Engineer: How does a small helical binder cover a patch of leucines, valines and tryptophans while accommodating the charged and polar side chains among them? That is the problem posed by this largely helical site on a DUF2605 domain-containing protein from Cyanophyceae.

The target sequence is: MNMPHSSYSPIVKSLLEPLLEDFMYWFSQARQMLNGDTLPFLEPSQRQTLLAQITQAQGEVQATHALLASTGVGVDTSVLMGWHRLVLECWHLRLQTRTHP

The starting 92-residue minibinder is: NEEEREKIKEKLLAAFEKAIEALEDIFDEAEDKEVEEEDVNDAIIIMVVAELLLERLKLVASEEEYKELKKKAKKMEKRLKEAEKKYEEQLQ

Predicted complex (target, then binder):
Amino acid sequence: MNMPHSSYSPIVKSLLEPLLEDFMYWFSQARQMLNGDTLPFLEPSQRQTLLAQITQAQGEVQATHALLASTGVGVDTSVLMGWHRLVLECWHLRLQTRTHP
Amino acid sequence: NEEEREKIKEKLLAAFEKAIEALEDIFDEAEDKEVEEEDVNDAIIIMVVAELLLERLKLVASEEEYKELKKKAKKMEKRLKEAEKKYEEQLQ
């Protein structure tokens, strides 16, 4: 009998679900920020590249969340770390706007 | 806004504590029994989740609270390395 490597225990699933929801929230906020006029210092090409990356990651998180919820199938930690790095990049941009009253 | 920030902090703390408790359970069991590959894989994922929660807690917790949480995460990382080593030794 072949068991999938990506099946997670109930404990891991219970921790991953709120984390995936947090990624979905953050990527949604990042898209709103990039589609708005809150980052005038960002070059248009950089903005479009980042927007494409965030849009792709948002779709990946949404699909993973649905799969985890219905089947318990998880995600490779390297993918989680990639999403994490993208959130950090968005957070740094947001901090740059905090100095603007 | 302060009430919302405190509510977010409470949720993140609860998730972090749950992650630490799960790691402790895995590692306590690993001291008494053979370490299974699935347990190591679970611990790696939980550790990643704990570290992500810690990064977010850095933004909402005091410096003193963050340092205490970071110590807990560091301790669990050391125990993960020990569990990984034990698993590798069992394969010989």
């Amino acid at each position: 009998m072949n068991m999938p490597h990506s099946s997670y225990s109930p404990i891991v699933k219970s921790l991953l679900e709120p984390l995936l929801e947090d990624f979905m929230y953050w990527f949604s906020q990042a898209r709103q920020m990039l589609n708005g006029d809150t980052l005038p210092f960002l070059e248009p090409s950089q903005r479009q590249t980042l927007l494409a990356q965030i849009t792709q990651a948002q779709g990946e998180v949404q699909a993973t969340h649905a799969l985890l919820a219905s089947t318990g199938v998880g995600v490779d930690t390297s993918v989680l770390m990639g999403w994490h790095r993208l959130v950090l990049e968005c957070w740094h941009l947001r901090l740059q706007t905090r100095t603007h009253p | 806004n302060e009430e919302e920030r405190e509510k977010i902090k409470e949720k993140l703390l609860a998730a972090f504590e749950k992650a630490i408790e799960a790691l402790e359970d895995i590692f306590d069991e690993a001291e008494d029994k053979e370490v299974e590959e699935e347990d190591v894989n679970d611990a790696i994922i939980i550790m990643v989740v704990a570290e992500l929660l810690l990064e977010r807690l850095k933004l909402v917790a005091s410096e003193e609270e963050y340092k205490e949480l970071k110590k807990k995460a560091k301790k669990m990382e050391k125990r993960l390395k020990e569990a990984e080593k034990k698993y590798e030794e069992q394969l010989q």

Analyst: Every structure and outcome here is computed, so the verdicts reflect predictions and not measured affinities. Initially, the binder's second helix lays a row of aliphatic residues along the target, from V12 and T77 past H84 to W91, while its first helix meets target S14 and L15. Each step mutates the binder and is compared with the parent sequence, the best design up to that point.

Engineer: What does D42E do?

Analyst: It is predicted to bind more tightly. D42, on the second helix, has no lasting contact with the target, whereas E42 hydrogen-bonds to S9 in a target loop. The extra methylene plausibly gives the carboxylate an easier reach. E42 enters the parent sequence.

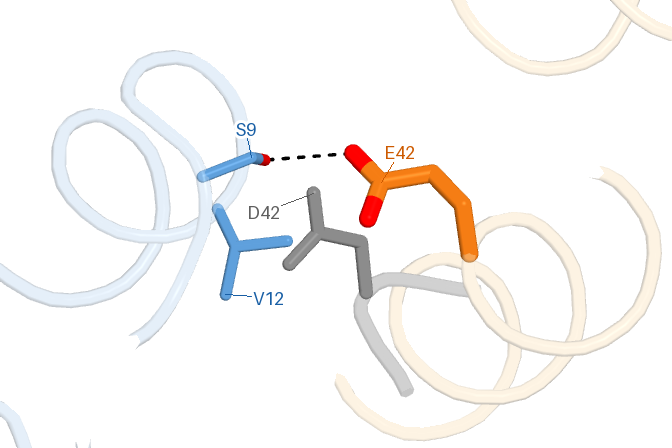
D42E beside target S9 and V12, with the old side chain gray, the new one orange and target residues blue. Dashes in these pictures mark polar contacts in a single prediction; the text counts only contacts that most of the models share.

Engineer: And K18E+L52I?

Analyst: Predicted binding is essentially unchanged. Despite the charge reversal, position 18 on the first helix still hydrogen-bonds to target S14 and rests against L15. On the second helix, I52 keeps the leucine's contacts with target L19, L80 and M81 but loses H84. The pair is not carried forward.

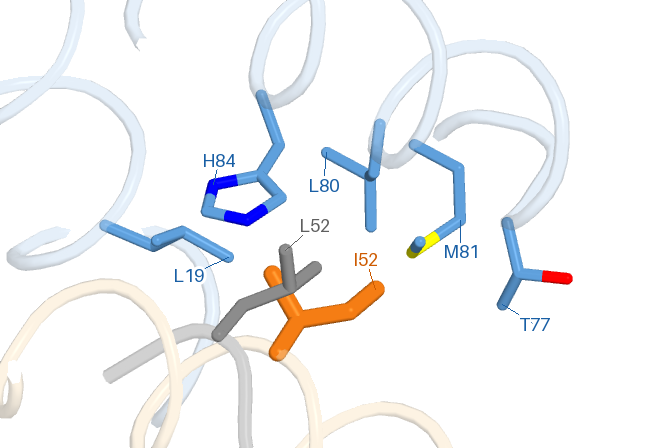
L52I among target L19, T77, L80, M81 and H84.

Engineer: What about R5F+L12Y, both on the first helix?

Analyst: Computed binding goes up sharply. L12 lies against target P18 and D22; Y12 stays against D22 and hydrogen-bonds to both D22 and W26. R5 only grazes target Y25, and F5 has no persistent partner in this model. Elsewhere, binder E4 gains a salt bridge to target R94 and E55 a hydrogen bond to H84, while K11 loses its salt bridge to target E21. Tyrosine's combination of ring and hydroxyl seems suited to this partly polar spot, but the step cannot divide the credit. Both mutations join the parent sequence.

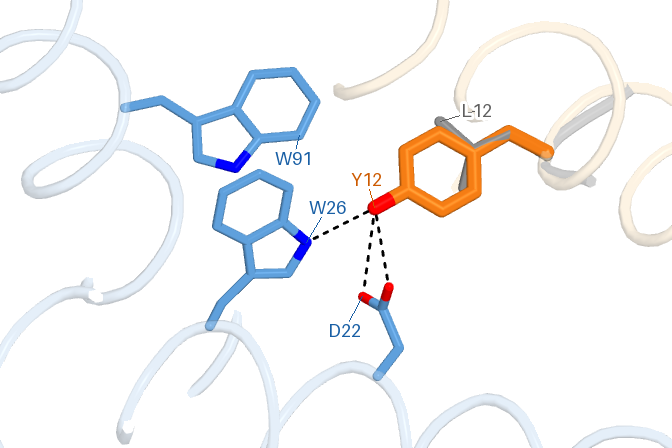
L12Y with target D22, W26 and W91, the old binder laid onto the new pose.

Engineer: How does Y12F+E42D fare?

Analyst: Predicted binding is much weaker. F12 touches target D22 and W91 but, lacking the hydroxyl, gives up the hydrogen bonds to D22 and W26. D42 keeps the glutamate's contacts with target S9 and V12. The missing hydroxyl is a tempting explanation, though the shorter acid may contribute too. The parent sequence stands.

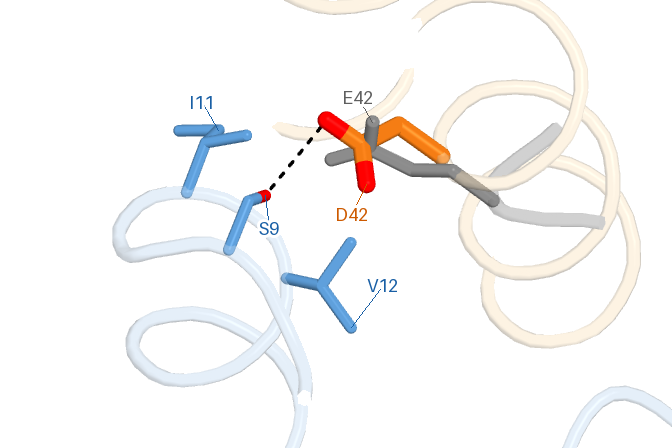
E42D near target S9, I11 and V12.

Engineer: What happens with I8M+K18Q?

Analyst: This design is predicted to bind more weakly and is set aside. On the first helix, M8 meets target W26 just as I8 does. Q18 retains the lysine's contacts with target S14 and L15 but loses I11. Binder A22 also leaves I11, and L52 leaves target L19. Thinner nonpolar contact could account for the decline, with neither mutation singled out.

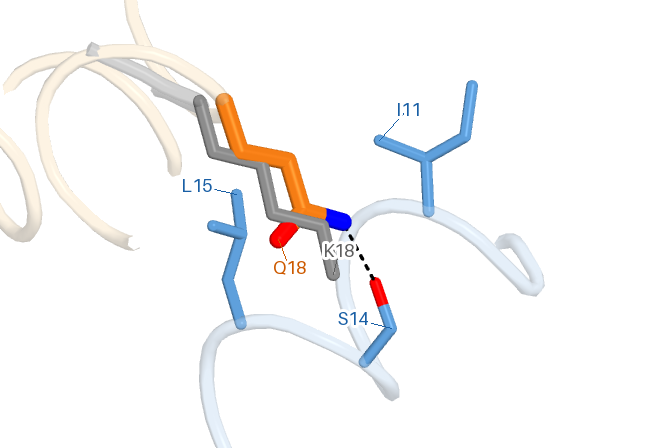
K18Q beside target I11, S14 and L15.

Engineer: Does E38K make a difference?

Analyst: Computed binding holds about level. E38, on the second helix, has no regular partner on the target, and K38 merely brushes S9. This position seems too peripheral for its charge to matter much. The parent sequence keeps E38.

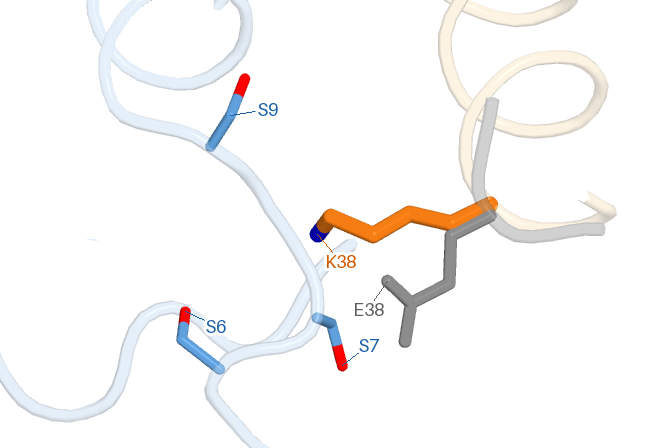
E38K near target S6, S7 and S9.

Engineer: And L52Y?

Analyst: It is predicted to be severely damaging. L52 sits against target L19, M81 and H84. Tyrosine keeps M81 and H84, adds L80 and even hydrogen-bonds to the M81 backbone, but it loses L19, and binder V48 comes off M81. The large, flat ring probably fits this space poorly, and the new hydrogen bond does not compensate. Leucine stays.

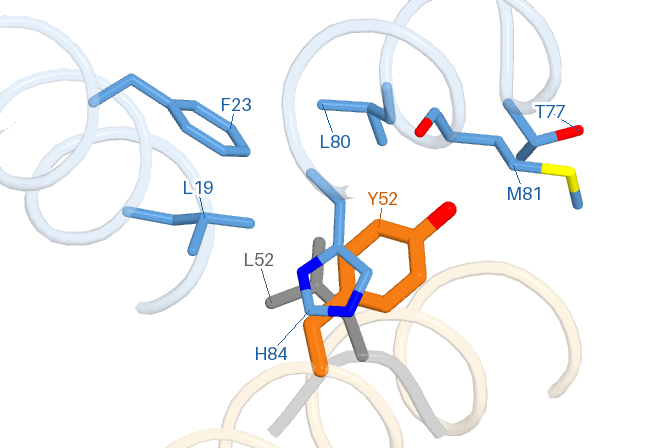
L52Y among target L19, F23, T77, L80, M81 and H84.

Engineer: What comes of A19R+L59F?

Analyst: There is little change in predicted binding. R19, on the first helix, preserves alanine's contact with target L15 and adds a hydrogen bond to its backbone. On the second helix, L59 touches target W91, while F59 also reaches L88, H92 and L95. However, binder K18 loses target S14 and L15, and A22 loses I11. Gains and losses may cancel, and neither mutation is kept.

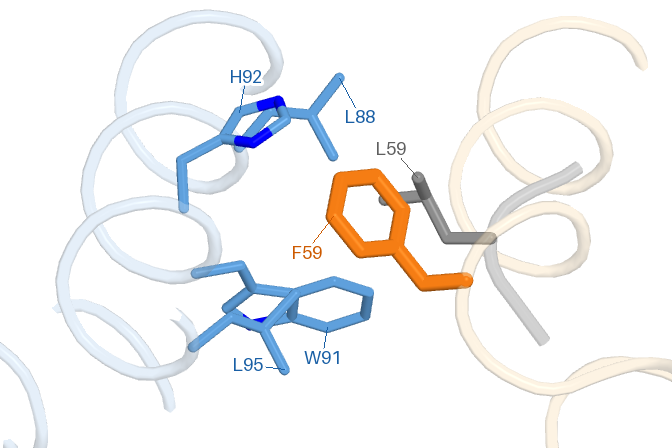
L59F with target L88, W91, H92 and L95.

Engineer: How about V48L, on the second helix?

Analyst: Computed binding goes down. V48 contacts target T77 and M81, and leucine adds L80. Binder R56 picks up target F23, but L52 loses L19. The larger side chain may shift how the helix settles against the target, so V48 remains.

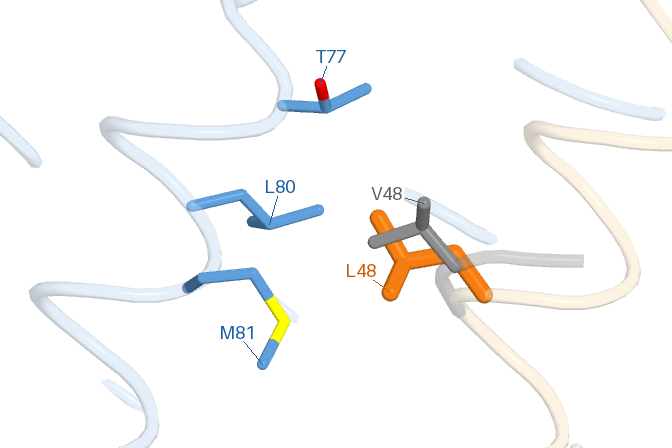
V48L beside target T77, L80 and M81.

Engineer: What does E42W+V49T give?

Analyst: It is predicted to bind far more weakly. In the parent sequence, E42 hydrogen-bonds to target S9 and touches V12, while V49, on the same helix, meets L19. The mutant has no reliably modelled placement, so its contacts cannot be read. A bulky indole by the loop or a hydroxyl facing a leucine could each be unfavorable, but that is conjecture. Both are discarded.

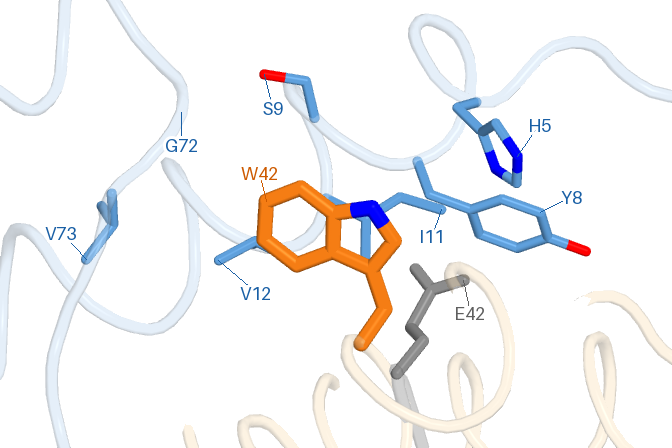
E42W with target H5, Y8, S9, I11, V12, G72 and V73.

Engineer: And A15K+L59M?

Analyst: The pair is predicted to be tolerated, with no clear gain. A15, on the first helix, skims target L15, and K15 skims L15 and P18. M59 keeps the leucine's contact with target W91 and adds H92. Binder R56 gains W91 as V60 loses it, which looks like an even exchange. The parent sequence is unchanged.

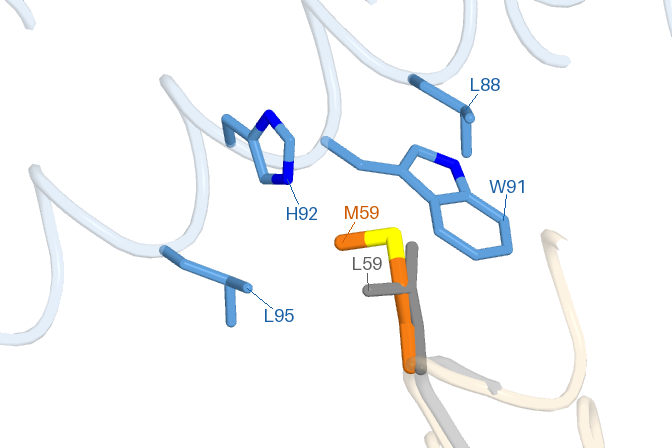
L59M near target L88, W91, H92 and L95.

Engineer: What is the effect of A22M?

Analyst: Predicted binding stays about the same. On the first helix, A22 touches target I11, and methionine extends to V12 and L15. Contacts shift around it: binder V49 gains target L15, for instance, while K18 loses it. There seems to be room for a longer nonpolar side chain but no net reward, and alanine is retained.

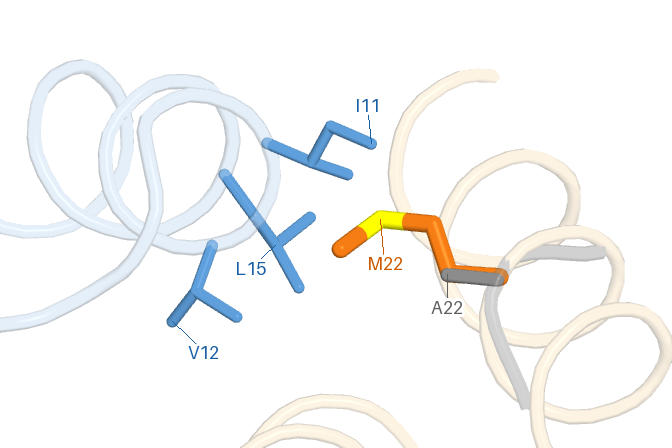
A22M beside target I11, V12 and L15.

Engineer: What about L52R?

Analyst: Computed binding falls steeply. Of the leucine's target partners, L19, M81 and H84, arginine keeps only H84, and binder V48 again loses M81. A long, charged side chain is probably a poor match for these largely nonpolar surroundings. It is not adopted.

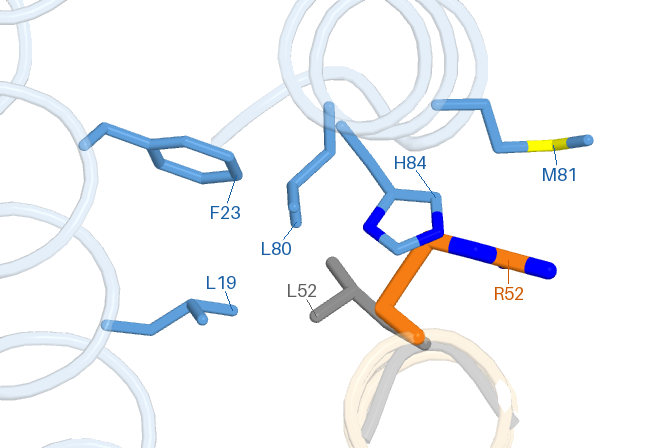
L52R among target L19, F23, L80, M81 and H84.

Engineer: And L52A?

Analyst: Predicted binding is far weaker here too. Alanine touches target H84 but reaches neither L19 nor M81, and binder A22 loses I11. It likely leaves the space underfilled. Together with the tyrosine, arginine and isoleucine variants, this suggests that position 52 needs a medium-sized aliphatic side chain. L52 stays.

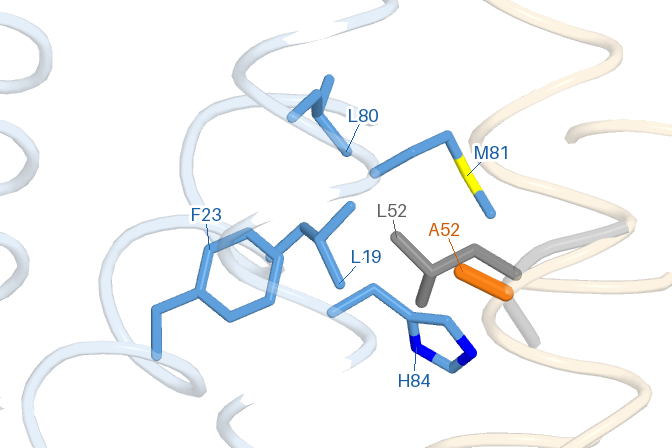
L52A with target L19, F23, L80, M81 and H84.

Engineer: How does A15K do by itself?

Analyst: It leaves computed binding roughly where it was. Alanine has only a glancing contact with target L15, and lysine is similarly marginal to L15 and P18. Binder R56 again gains target W91 while V60 loses it, so that exchange does not require L59M. Position 15 appears to lie at the rim, and the parent sequence keeps alanine.

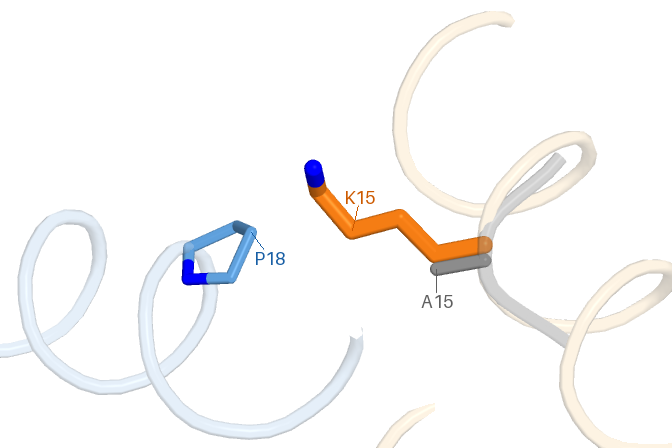
A15K near target P18.

Engineer: What happens with R56L, on the second helix?

Analyst: It is predicted to be advantageous. R56 forms a salt bridge with target D22, and both hydrogen-bonds to and leans on H84. Leucine keeps only the close contact with H84. Meanwhile, binder E4 gains a hydrogen bond to target Y25 and F5 settles against R94 and L95, although L52 loses L19. The arginine's polar bonds may not repay the cost of stripping water from its charge, or leucine may let the first helix seat better. L56 enters the parent sequence.

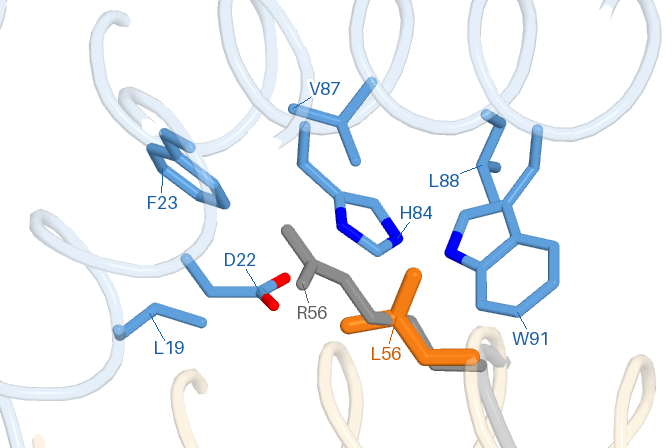
R56L among target L19, D22, F23, H84, V87, L88 and W91.

Engineer: On that background, what does E42D+L59F do?

Analyst: Predicted binding is weaker. D42 keeps the glutamate's contacts with target S9 and V12, and F59 adds L95 to the leucine's W91. Binder K11 gains a salt bridge to target D22, among other additions, but F5 loses W91 and R94, and Y12 loses a hydrogen bond to W91. This step alone cannot say which mutation is responsible. Neither is carried forward.

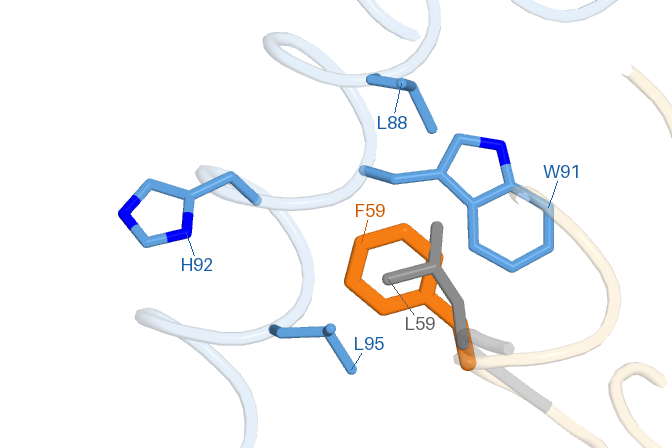
L59F beside target L88, W91, H92 and L95.

Engineer: And L59F alone?

Analyst: Computed binding shows no appreciable change, so L59 remains. The ring extends the leucine's contact with target W91 to L88, H92 and L95, but binder F5 loses L95 and Y12 loses its hydrogen bond to W91. The two helices may compete for this patch. The result also points to E42D as the liability in the previous step, at least alongside F59. That agrees with the earlier gain from D42E, though the contacts do not explain it, since aspartate can also reach target S9.

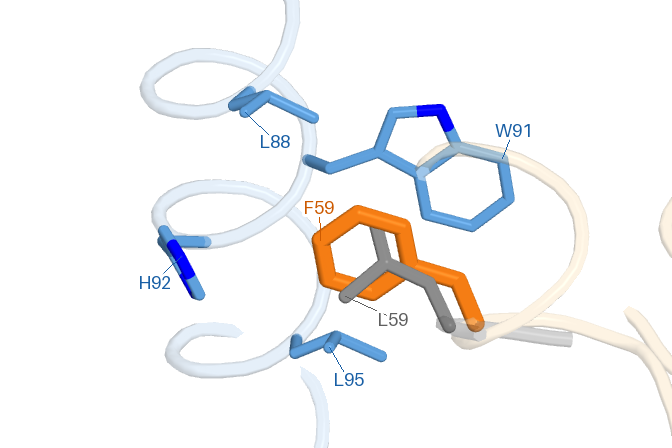
L59F on its own, with target L88, W91, H92 and L95.

Engineer: Which design comes out best overall?

Analyst: The one carrying R5F+L12Y+D42E+R56L. It is predicted to bind far more tightly than the starting design, with a confidently modelled interface.

Its sequence is: NEEEFEKIKEKYLAAFEKAIEALEDIFDEAEDKEVEEEDVNEAIIIMVVAELLLELLKLVASEEEYKELKKKAKKMEKRLKEAEKKYEEQLQ

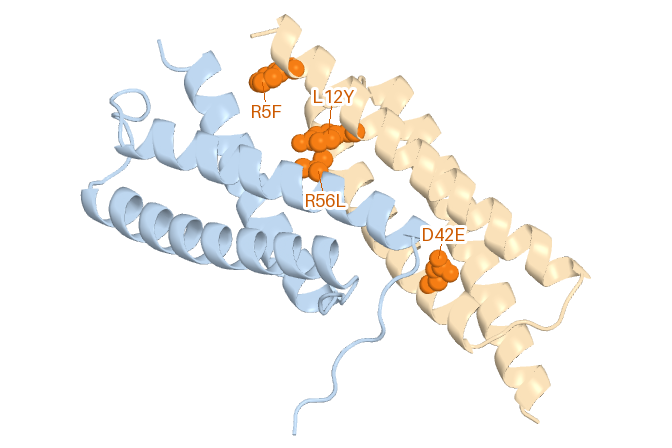
The whole final complex, with the target pale blue, the binder pale orange and side chains that differ from the start as orange spheres.

Engineer: So what does this target want from a binder?

Analyst: The predictions favor a mostly aliphatic second helix. Binder I45, I46, V48 and V49 cover target Y8, V12, L15, L16, L19 and T77, while L52 meets L80 and H84. Position 52 is especially sensitive: leucine suits it, and isoleucine is tolerated alongside K18E. Valine is preferred to leucine at 48, and leucine to arginine at 56, against target H84. Binder L59 and V60 meet target W91, and at 42, glutamate is favored over aspartate beside S9.

On the first helix, they favor the aromatic pair introduced together. F5 lies against target W91, R94, L95 and R98, and Y12 hydrogen-bonds to D22, W26 and W91. Polar support comes from binder E4 with target Y25 and R94, K18 with S14, and E55 with H84.

They argue against tiny, aromatic or charged side chains at binder position 52, and against the combinations Y12F+E42D, I8M+K18Q and E42W+V49T. Lysine at 15 or 38 and extra bulk at 22 or 59 bring no clear predicted benefit. This site appears to reward side chains that fit without displacing their neighbors, more than those that simply touch more of the target.